Engineer: The site on BolA, a DNA-binding transcriptional regulator from Paracoccaceae, mixes arginines and histidines with nonpolar side chains and a stretch of strand. A binder has to accommodate charge, hydrophobic surface and backbone polarity side by side.

The target sequence is MIKLERTADHIEKTLREAFNPQELEVSDVSEAHRGHSGFQEGGESHFEVRITATHFSGMSRIAQHRAIHAALGRDCIERIHALALTVRGV

The starting minibinder, 87 residues long, is SEEELRRLVEEFKELIEEAKEGLRKAPPEDLAEELKTYMDILKDLYFQFSEALERANSKEGRKLKKELERIYKKAIKEFKKEVKELQ

Computed backbone of the complex, before any changes:
Amino acid sequence: MIKLERTADHIEKTLREAFNPQELEVSDVSEAHRGHSGFQEGGESHFEVRITATHFSGMSRIAQHRAIHAALGRDCIERIHALALTVRGV
Amino acid sequence: SEEELRRLVEEFKELIEEAKEGLRKAPPEDLAEELKTYMDILKDLYFQFSEALERANSKEGRKLKKELERIYKKAIKEFKKEVKELQ
Repeated sequence: MIKLERTADHIEKTLREAFNPQELEVSDVSEAHRGHSGFQEGGESHFEVRITATHFSGMSRIAQHRAIHAALGRDCIERIHALALTVRGV
Repeated sequence: SEEELRRLVEEFKELIEEAKEGLRKAPPEDLAEELKTYMDILKDLYFQFSEALERANSKEGRKLKKELERIYKKAIKEFKKEVKELQ
């Protein structure tokens, strides 16, 4: 039996394992971007992430984004069109 | 407010400069991967800032969204040029 993992679930699992965050919320917001550049039928194109973790304390915004992109990996990043991040340290 | 919207565009410019500095520090053997990484990060930031300007639902927001696009495209072009100069 092949189990297809939703991209939002993959993102949540990966970020939870990498950063052990105090707060993590992942949302597929693709429907809000219907009719815009990068929209894909069936969702899975636009994601919002809210994450709070000690790892991000003292990091610049670019460094925070770099750390999250590294944790998700090229395959994941290339599958999505847009990733909106709200990142907080403690 | 319109000042808050203009501040978003200035913040994006500051983030671009931070990304350029990170790219300049990358070892030459890593440049292709670092370029891709920073371009992916700037793409995400561009869409996030563009969405914030669109959500203002105002003439100034739409004007600044077009300016943001020009700034983004110019930055990507400059990244690619800078990589070639290091080769």

How do they meet?

Analyst: All structures and binding outcomes here are computed, not measured. Binder helix 1 lies against target Ser60, Arg61 and Ile62. Helix 2 crosses the target's helical residues His65, Arg66 and His69, reaching Arg74 and Glu78 at one end and the strand from Ala82 to Leu85 at the other.

Engineer: What happens with p.Ala19Val + p.Asp44Gln + p.Glu51Asp in the binder?

Analyst: Predicted binding is improved, and this mutant becomes the running best. Val19 rests against target Ile62, which alanine hardly reaches. Gln44 trades aspartate's hydrogen bond to target His69 for bonds to the backbone of His81 and Leu83, plausibly because an amide both donates and accepts. Position 51 stays peripheral, and binder Tyr38 gains a hydrogen bond to target Arg66. No single substitution can take the credit.

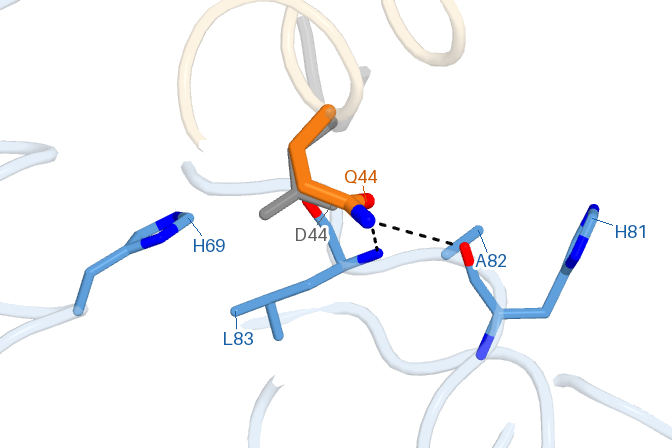
The p.Asp44Gln substitution, with the old side chain gray, the new one orange, and target His69, His81, Ala82 and Leu83 blue. In every panel, a dashed line is a polar contact in that particular model; the text counts only contacts that most of the models share.

Engineer: And p.Glu33Phe + p.Gln44Lys + p.Phe47Trp, along helix 2?

Analyst: That is a large predicted loss. Phe33 lies against target Arg74 but cannot keep the salt bridge, Lys44 drops the backbone hydrogen bonds, and Trp47 loses phenylalanine's hold on target His81 and Ala82. Any of these could contribute.

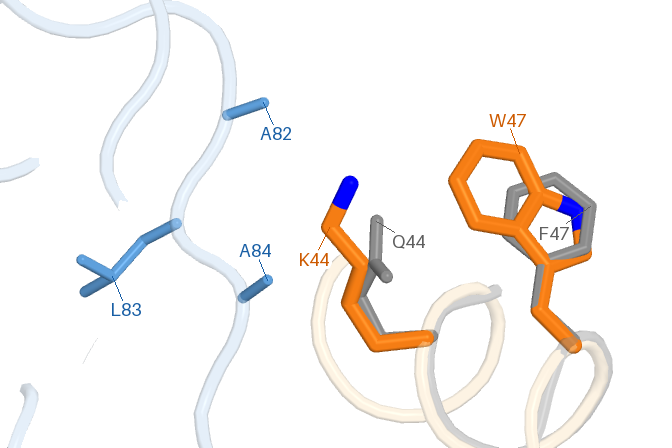
The p.Gln44Lys + p.Phe47Trp substitutions near target Ala82, Leu83 and Ala84, with the old binder overlaid on the new pose.

Engineer: How does p.Glu11Leu + p.Asp40Glu + p.Gln44Met fare?

Analyst: It is predicted to be neutral and is not kept. Position 11 only grazes target Arg61 either way, while the longer Glu40 reaches Ile77. Met44 replaces the backbone bonds with packing against target His69 and His81 through Leu83, so added surface contact may offset lost polar contact.

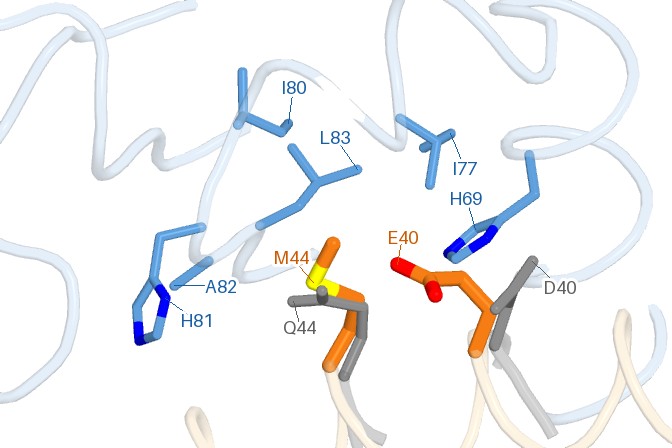
The p.Asp40Glu + p.Gln44Met substitutions with target His69, Ile77 and Ile80 through Leu83.

Engineer: What about p.Phe47Tyr alone?

Analyst: Predicted binding is essentially unchanged, so Phe47 stays. Both rings sit on target His81 and Ala82, and the hydroxyl appears to add nothing.

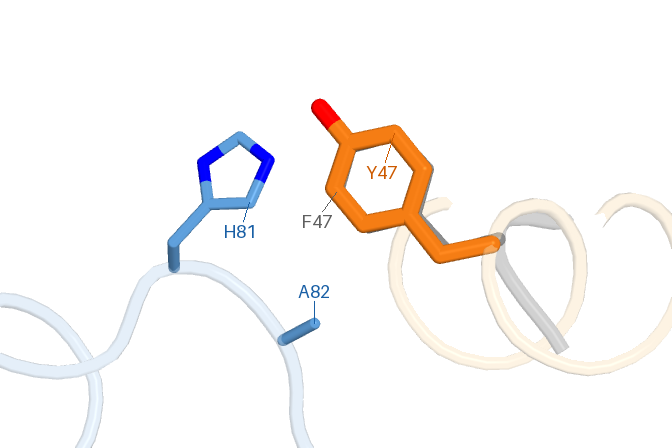
The p.Phe47Tyr substitution beside target His81 and Ala82.

Engineer: What comes of p.Glu18Met + p.Glu33Pro, one in each helix?

Analyst: The mutant is far inferior by the score. Met18 still touches target Ile62 but gives up glutamate's hydrogen bond to Ser60, and Pro33 loses the salt bridge to Arg74. Binder Val19 also leaves target Ile62, and Tyr38 loses its bond to Arg66, so the disturbance seems to spread.

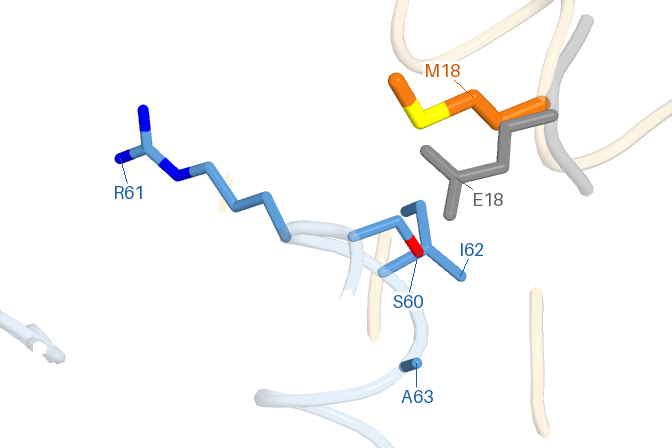
The p.Glu18Met substitution with target Ser60 through Ala63.

Engineer: And p.Leu15Trp + p.Ile41Leu + p.Phe47Asn?

Analyst: It scores about level, and the running best stands. Trp15 adds target His65 to leucine's contacts with Arg61 and Ile62. Leu41 keeps isoleucine's place on target His65, Arg66 and His69 and adds Ile62, while Asn47 leaves Ala82 but bonds to the His81 backbone. Elsewhere, binder Glu18 switches from target Ser60 to Arg61, and binder Val19 and Glu33 lose contacts. These shifts may cancel.

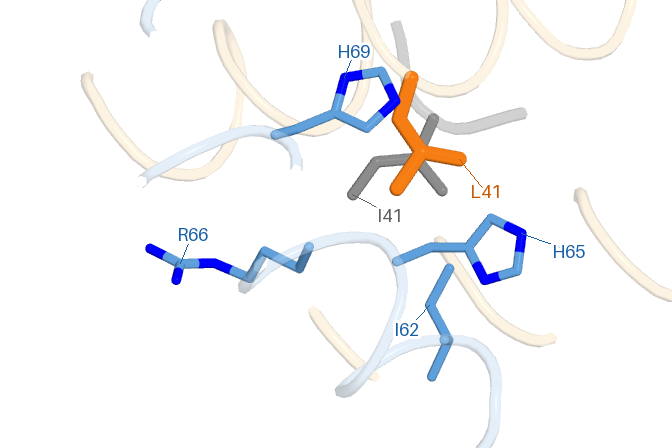
The p.Ile41Leu substitution among target Ile62, His65, Arg66 and His69.

Engineer: What does p.Glu33Pro + p.Phe49Met do?

Analyst: The pair is predicted to be neutral and is set aside. The salt bridge to target Arg74 disappears again, and Met49 only brushes Arg61, where phenylalanine packs. That bridge looks dispensable, which suggests that the earlier loss with Pro33 owes more to Met18 or to the combination.

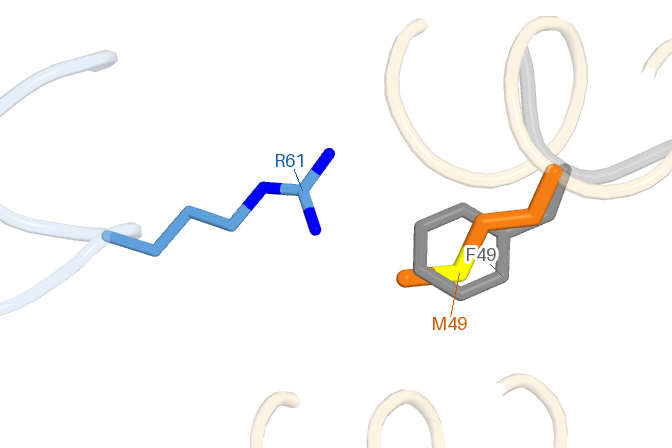
The p.Phe49Met substitution beside target Arg61.

Engineer: What about p.Ile41Asn, in helix 2?

Analyst: Predicted binding is sharply reduced. Asn41 still touches target His65 and Arg66 and even hydrogen-bonds to His69, but binder Tyr38 loses its bond to Arg66. This central position probably needs nonpolar bulk: an amide must shed water to sit here, and the new bond may not repay that cost.

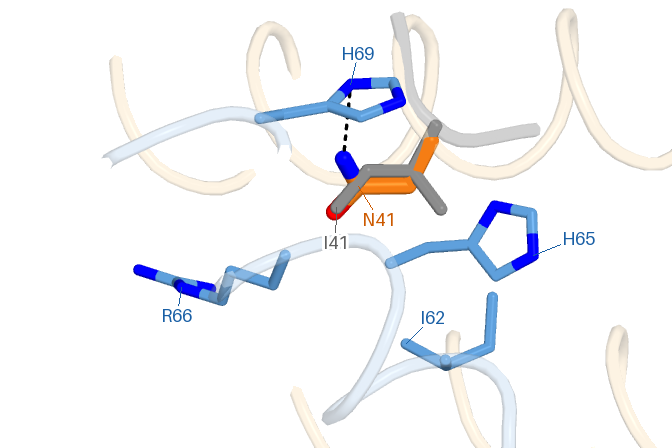
The p.Ile41Asn substitution among target Ile62, His65, Arg66 and His69.

Engineer: How about p.Gln44Met + p.Phe47Gln + p.Gln48Met?

Analyst: It is predicted to be strongly deleterious. The methionines pack against the target but forfeit the backbone hydrogen bonds to His81, Leu83 and Leu85, and Gln47 touches only His81. Binder Glu18, Glu33 and Tyr38 also lose polar contacts. Since Met44 appears in a neutral mutant, suspicion falls more on the other substitutions, or on losing both glutamines together.

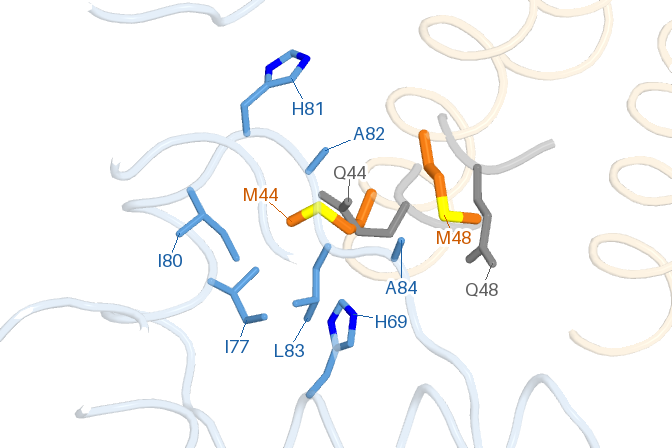
The p.Gln44Met + p.Gln48Met substitutions with target His69, Ile77 and Ile80 through Ala84.

Engineer: And p.Glu34Asn + p.Gln48Tyr?

Analyst: A large predicted loss follows. Asn34 reduces the salt bridge with target Arg66 to a hydrogen bond. Tyr48 stays on target Ala84 but bonds to the target's Glu48 instead of the Leu85 backbone, and binder Glu18 and Gln44 each lose a hydrogen bond. Either the charge pair or the grip on the strand could matter.

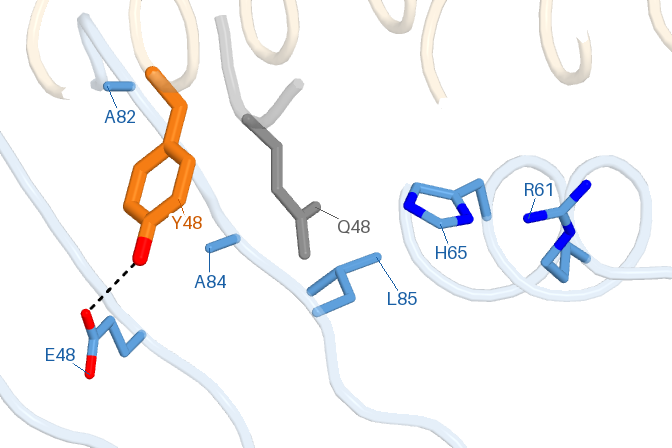
The p.Gln48Tyr substitution with target Glu48, Arg61, His65, Ala82, Ala84 and Leu85.

Engineer: Where does p.Gln44Glu + p.Gln48His land?

Analyst: It is inferior by the score. Glu44, lacking the amide's donor, turns from the target backbone to His65 and His69, while His48 scarcely reaches Leu85. Weaker engagement of the strand is a plausible cause.

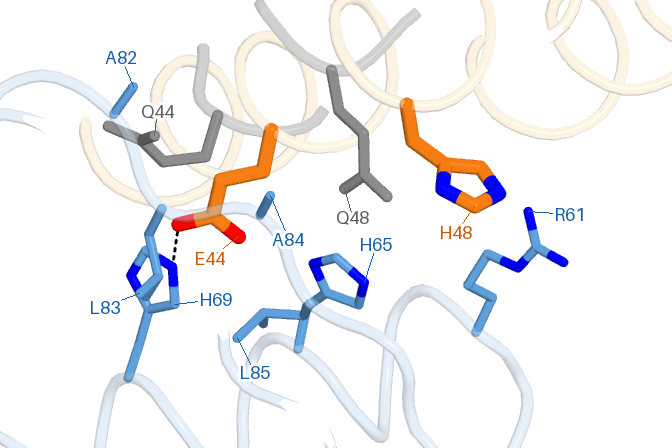
The p.Gln44Glu + p.Gln48His substitutions with target Arg61, His65, His69 and Ala82 through Leu85.

Engineer: What does p.Leu45Val do in helix 2?

Analyst: Predicted binding is reduced. Leucine rests on target His65, whereas valine, a carbon smaller, makes only glancing contact, so reach probably matters here. Binder Glu18 also loses its bond to target Ser60.

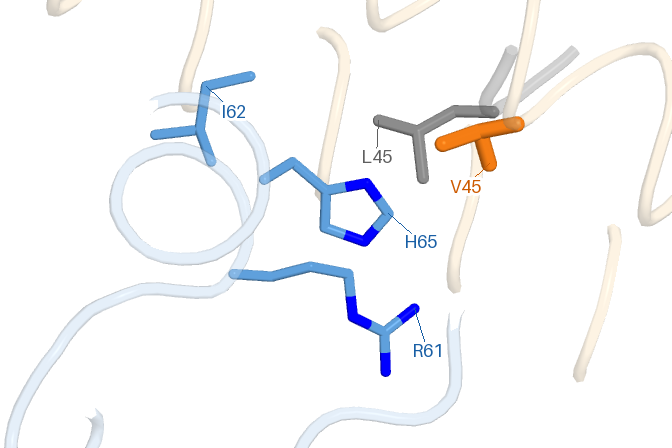
The p.Leu45Val substitution near target Arg61, Ile62 and His65.

Engineer: And p.Asp40Ser + p.Leu45Ile + p.Phe47His?

Analyst: This mutant is far inferior by the score. Ser40 remains marginal and Ile45 reaches target Arg61 as well as His65, but His47 comes away from His81 and Ala82. Binder Val19, Tyr38 and Gln44 each lose a contact too, suggesting a broadly loosened fit.

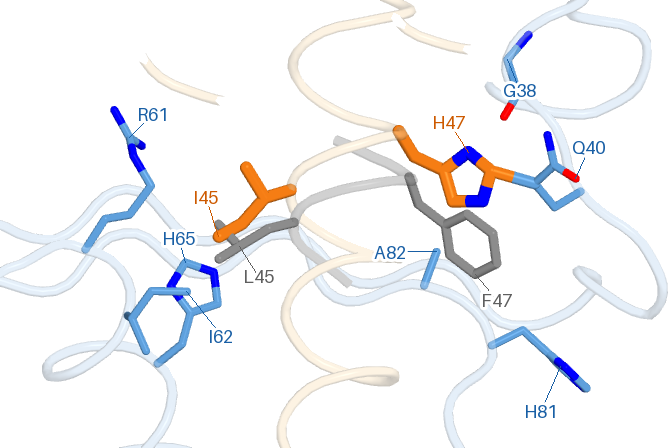
The p.Leu45Ile + p.Phe47His substitutions with target residues including Arg61, His65, His81 and Ala82.

Engineer: And p.Leu45Ile + p.Phe47Leu?

Analyst: That is a predicted gain, and both substitutions enter the running best. Ile45 again adds target Arg61 to His65, while Leu47 preserves the packing on His81 and Ala82 without a ring. Isoleucine's broader contact may help when the surrounding interface holds, though neither substitution is isolated.

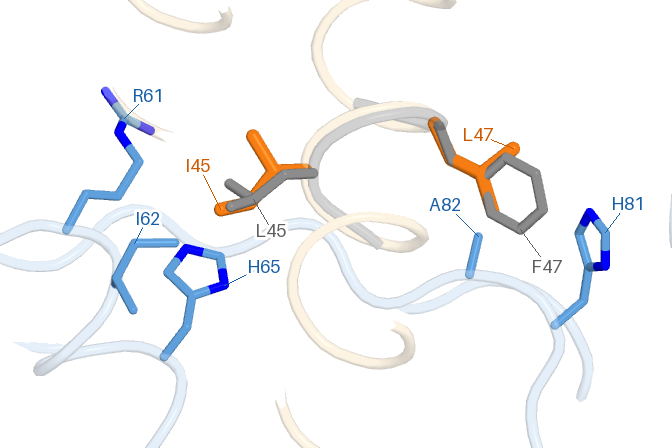
The p.Leu45Ile + p.Phe47Leu substitutions with target Arg61, Ile62, His65, His81 and Ala82.

Engineer: From there, what about p.Glu18Met + p.Thr37Ser + p.Asp40Glu?

Analyst: It is predicted to be deleterious. Met18 touches target Ser60 without a hydrogen bond and leaves Ile62. Ser37, lacking threonine's methyl, loses target Arg66, although Glu40 reaches Ile77. Met18 again accompanies a loss, hinting that glutamate suits this spot.

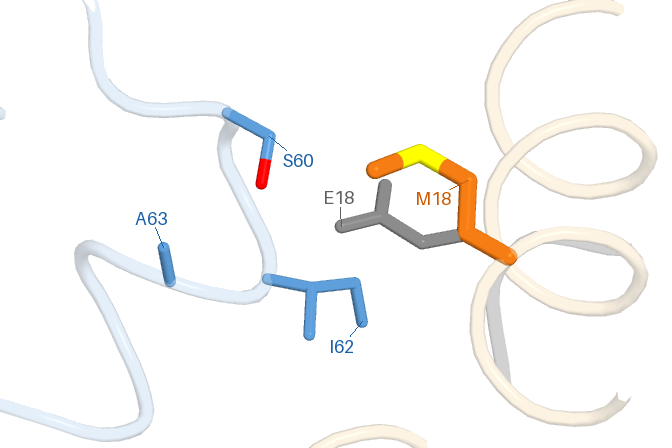
The p.Glu18Met substitution near target Ser60, Ile62 and Ala63.

Engineer: How does p.Lys36Met + p.Leu47Phe + p.Phe49Leu compare?

Analyst: Predicted binding is greatly reduced. None of the new side chains keeps a lasting contact. The salt bridge from Lys36 to target Glu78 goes, as does packing on target Arg61 by binder positions 45 and 49. Phe47 packs in earlier designs, and the contacts do not explain why it detaches here.

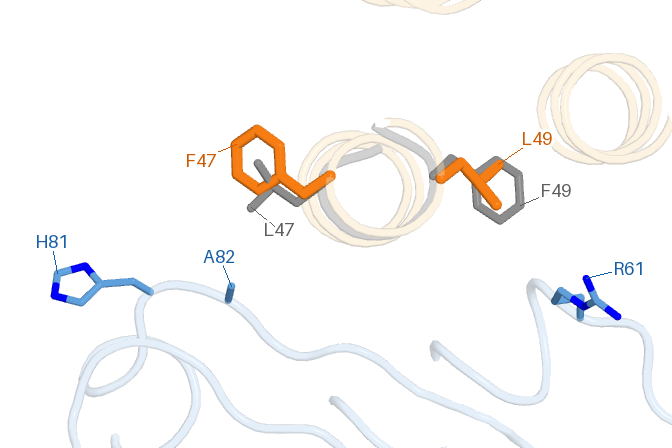
The p.Leu47Phe + p.Phe49Leu substitutions with target Arg61, His81 and Ala82.

Engineer: What about p.Phe49Met by itself?

Analyst: There is no clear predicted gain or loss, so Phe49 remains. Methionine only skims target Arg61, implying that the ring's packing there contributes little.

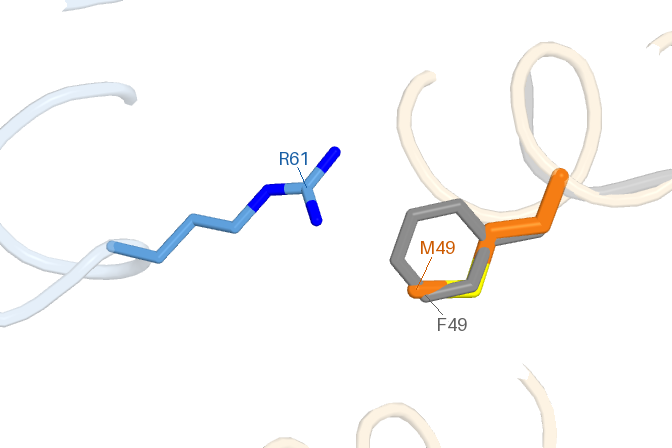
The p.Phe49Met substitution next to target Arg61.

Engineer: And p.Leu15Asp, in helix 1?

Analyst: It is superior by the score and becomes the running best. Leucine simply lies against target Arg61 and Ile62, whereas aspartate forms a salt bridge with Arg61 and still touches Ile62. Pairing with the arginine's charge appears more useful here than covering it with nonpolar bulk.

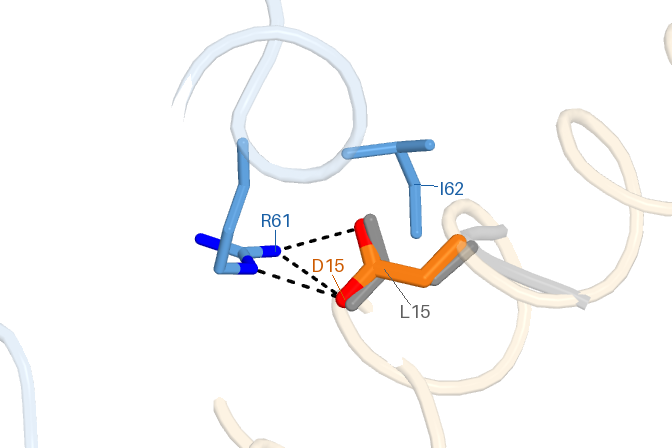
The p.Leu15Asp substitution beside target Arg61 and Ile62.

Engineer: Which design is best overall?

Analyst: The one carrying p.Leu15Asp + p.Ala19Val + p.Asp44Gln + p.Leu45Ile + p.Phe47Leu + p.Glu51Asp. It is far superior to the start by the score, and its interface is predicted with confidence.

Its sequence is SEEELRRLVEEFKEDIEEVKEGLRKAPPEDLAEELKTYMDILKQIYLQFSDALERANSKEGRKLKKELERIYKKAIKEFKKEVKELQ

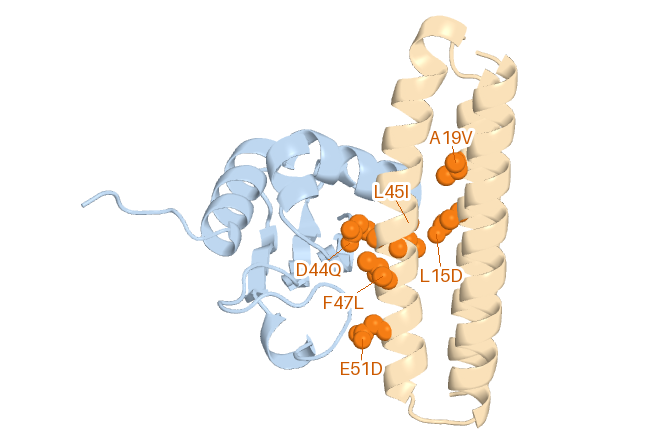
The whole final complex, with the target pale blue, the binder pale orange, and side chains that differ from the start as orange spheres.

Engineer: So what does this target want from a binder?

Analyst: The predictions favor a nonpolar center with matched polar groups around it. Binder position 41 suits isoleucine or perhaps leucine, and 45 needs enough reach to pack against target His65. Binder Val19 and Tyr38 cover target Ile62. Position 47 accepts several side chains, with leucine in the best design, but mutants in which it detaches score poorly.

Around that center, the best model pairs binder Glu11 and Asp15 with target Arg61, Glu34 with Arg66, Glu18 with Ser60, and Lys36 with Glu78, though only Asp15 has its benefit isolated. Binder Gln44 and Gln48 supply amides to the target backbone. Methionine can stand in at 44 in one combination, while every mutant replacing Gln48 loses, always with other substitutions present. Binder positions 33 and 49 look more forgiving.

The predictions argue against asparagine at 41 and valine at 45 and, less directly, against giving up the hydrogen bonds made by binder Glu18 and Gln48 without a compensating contact.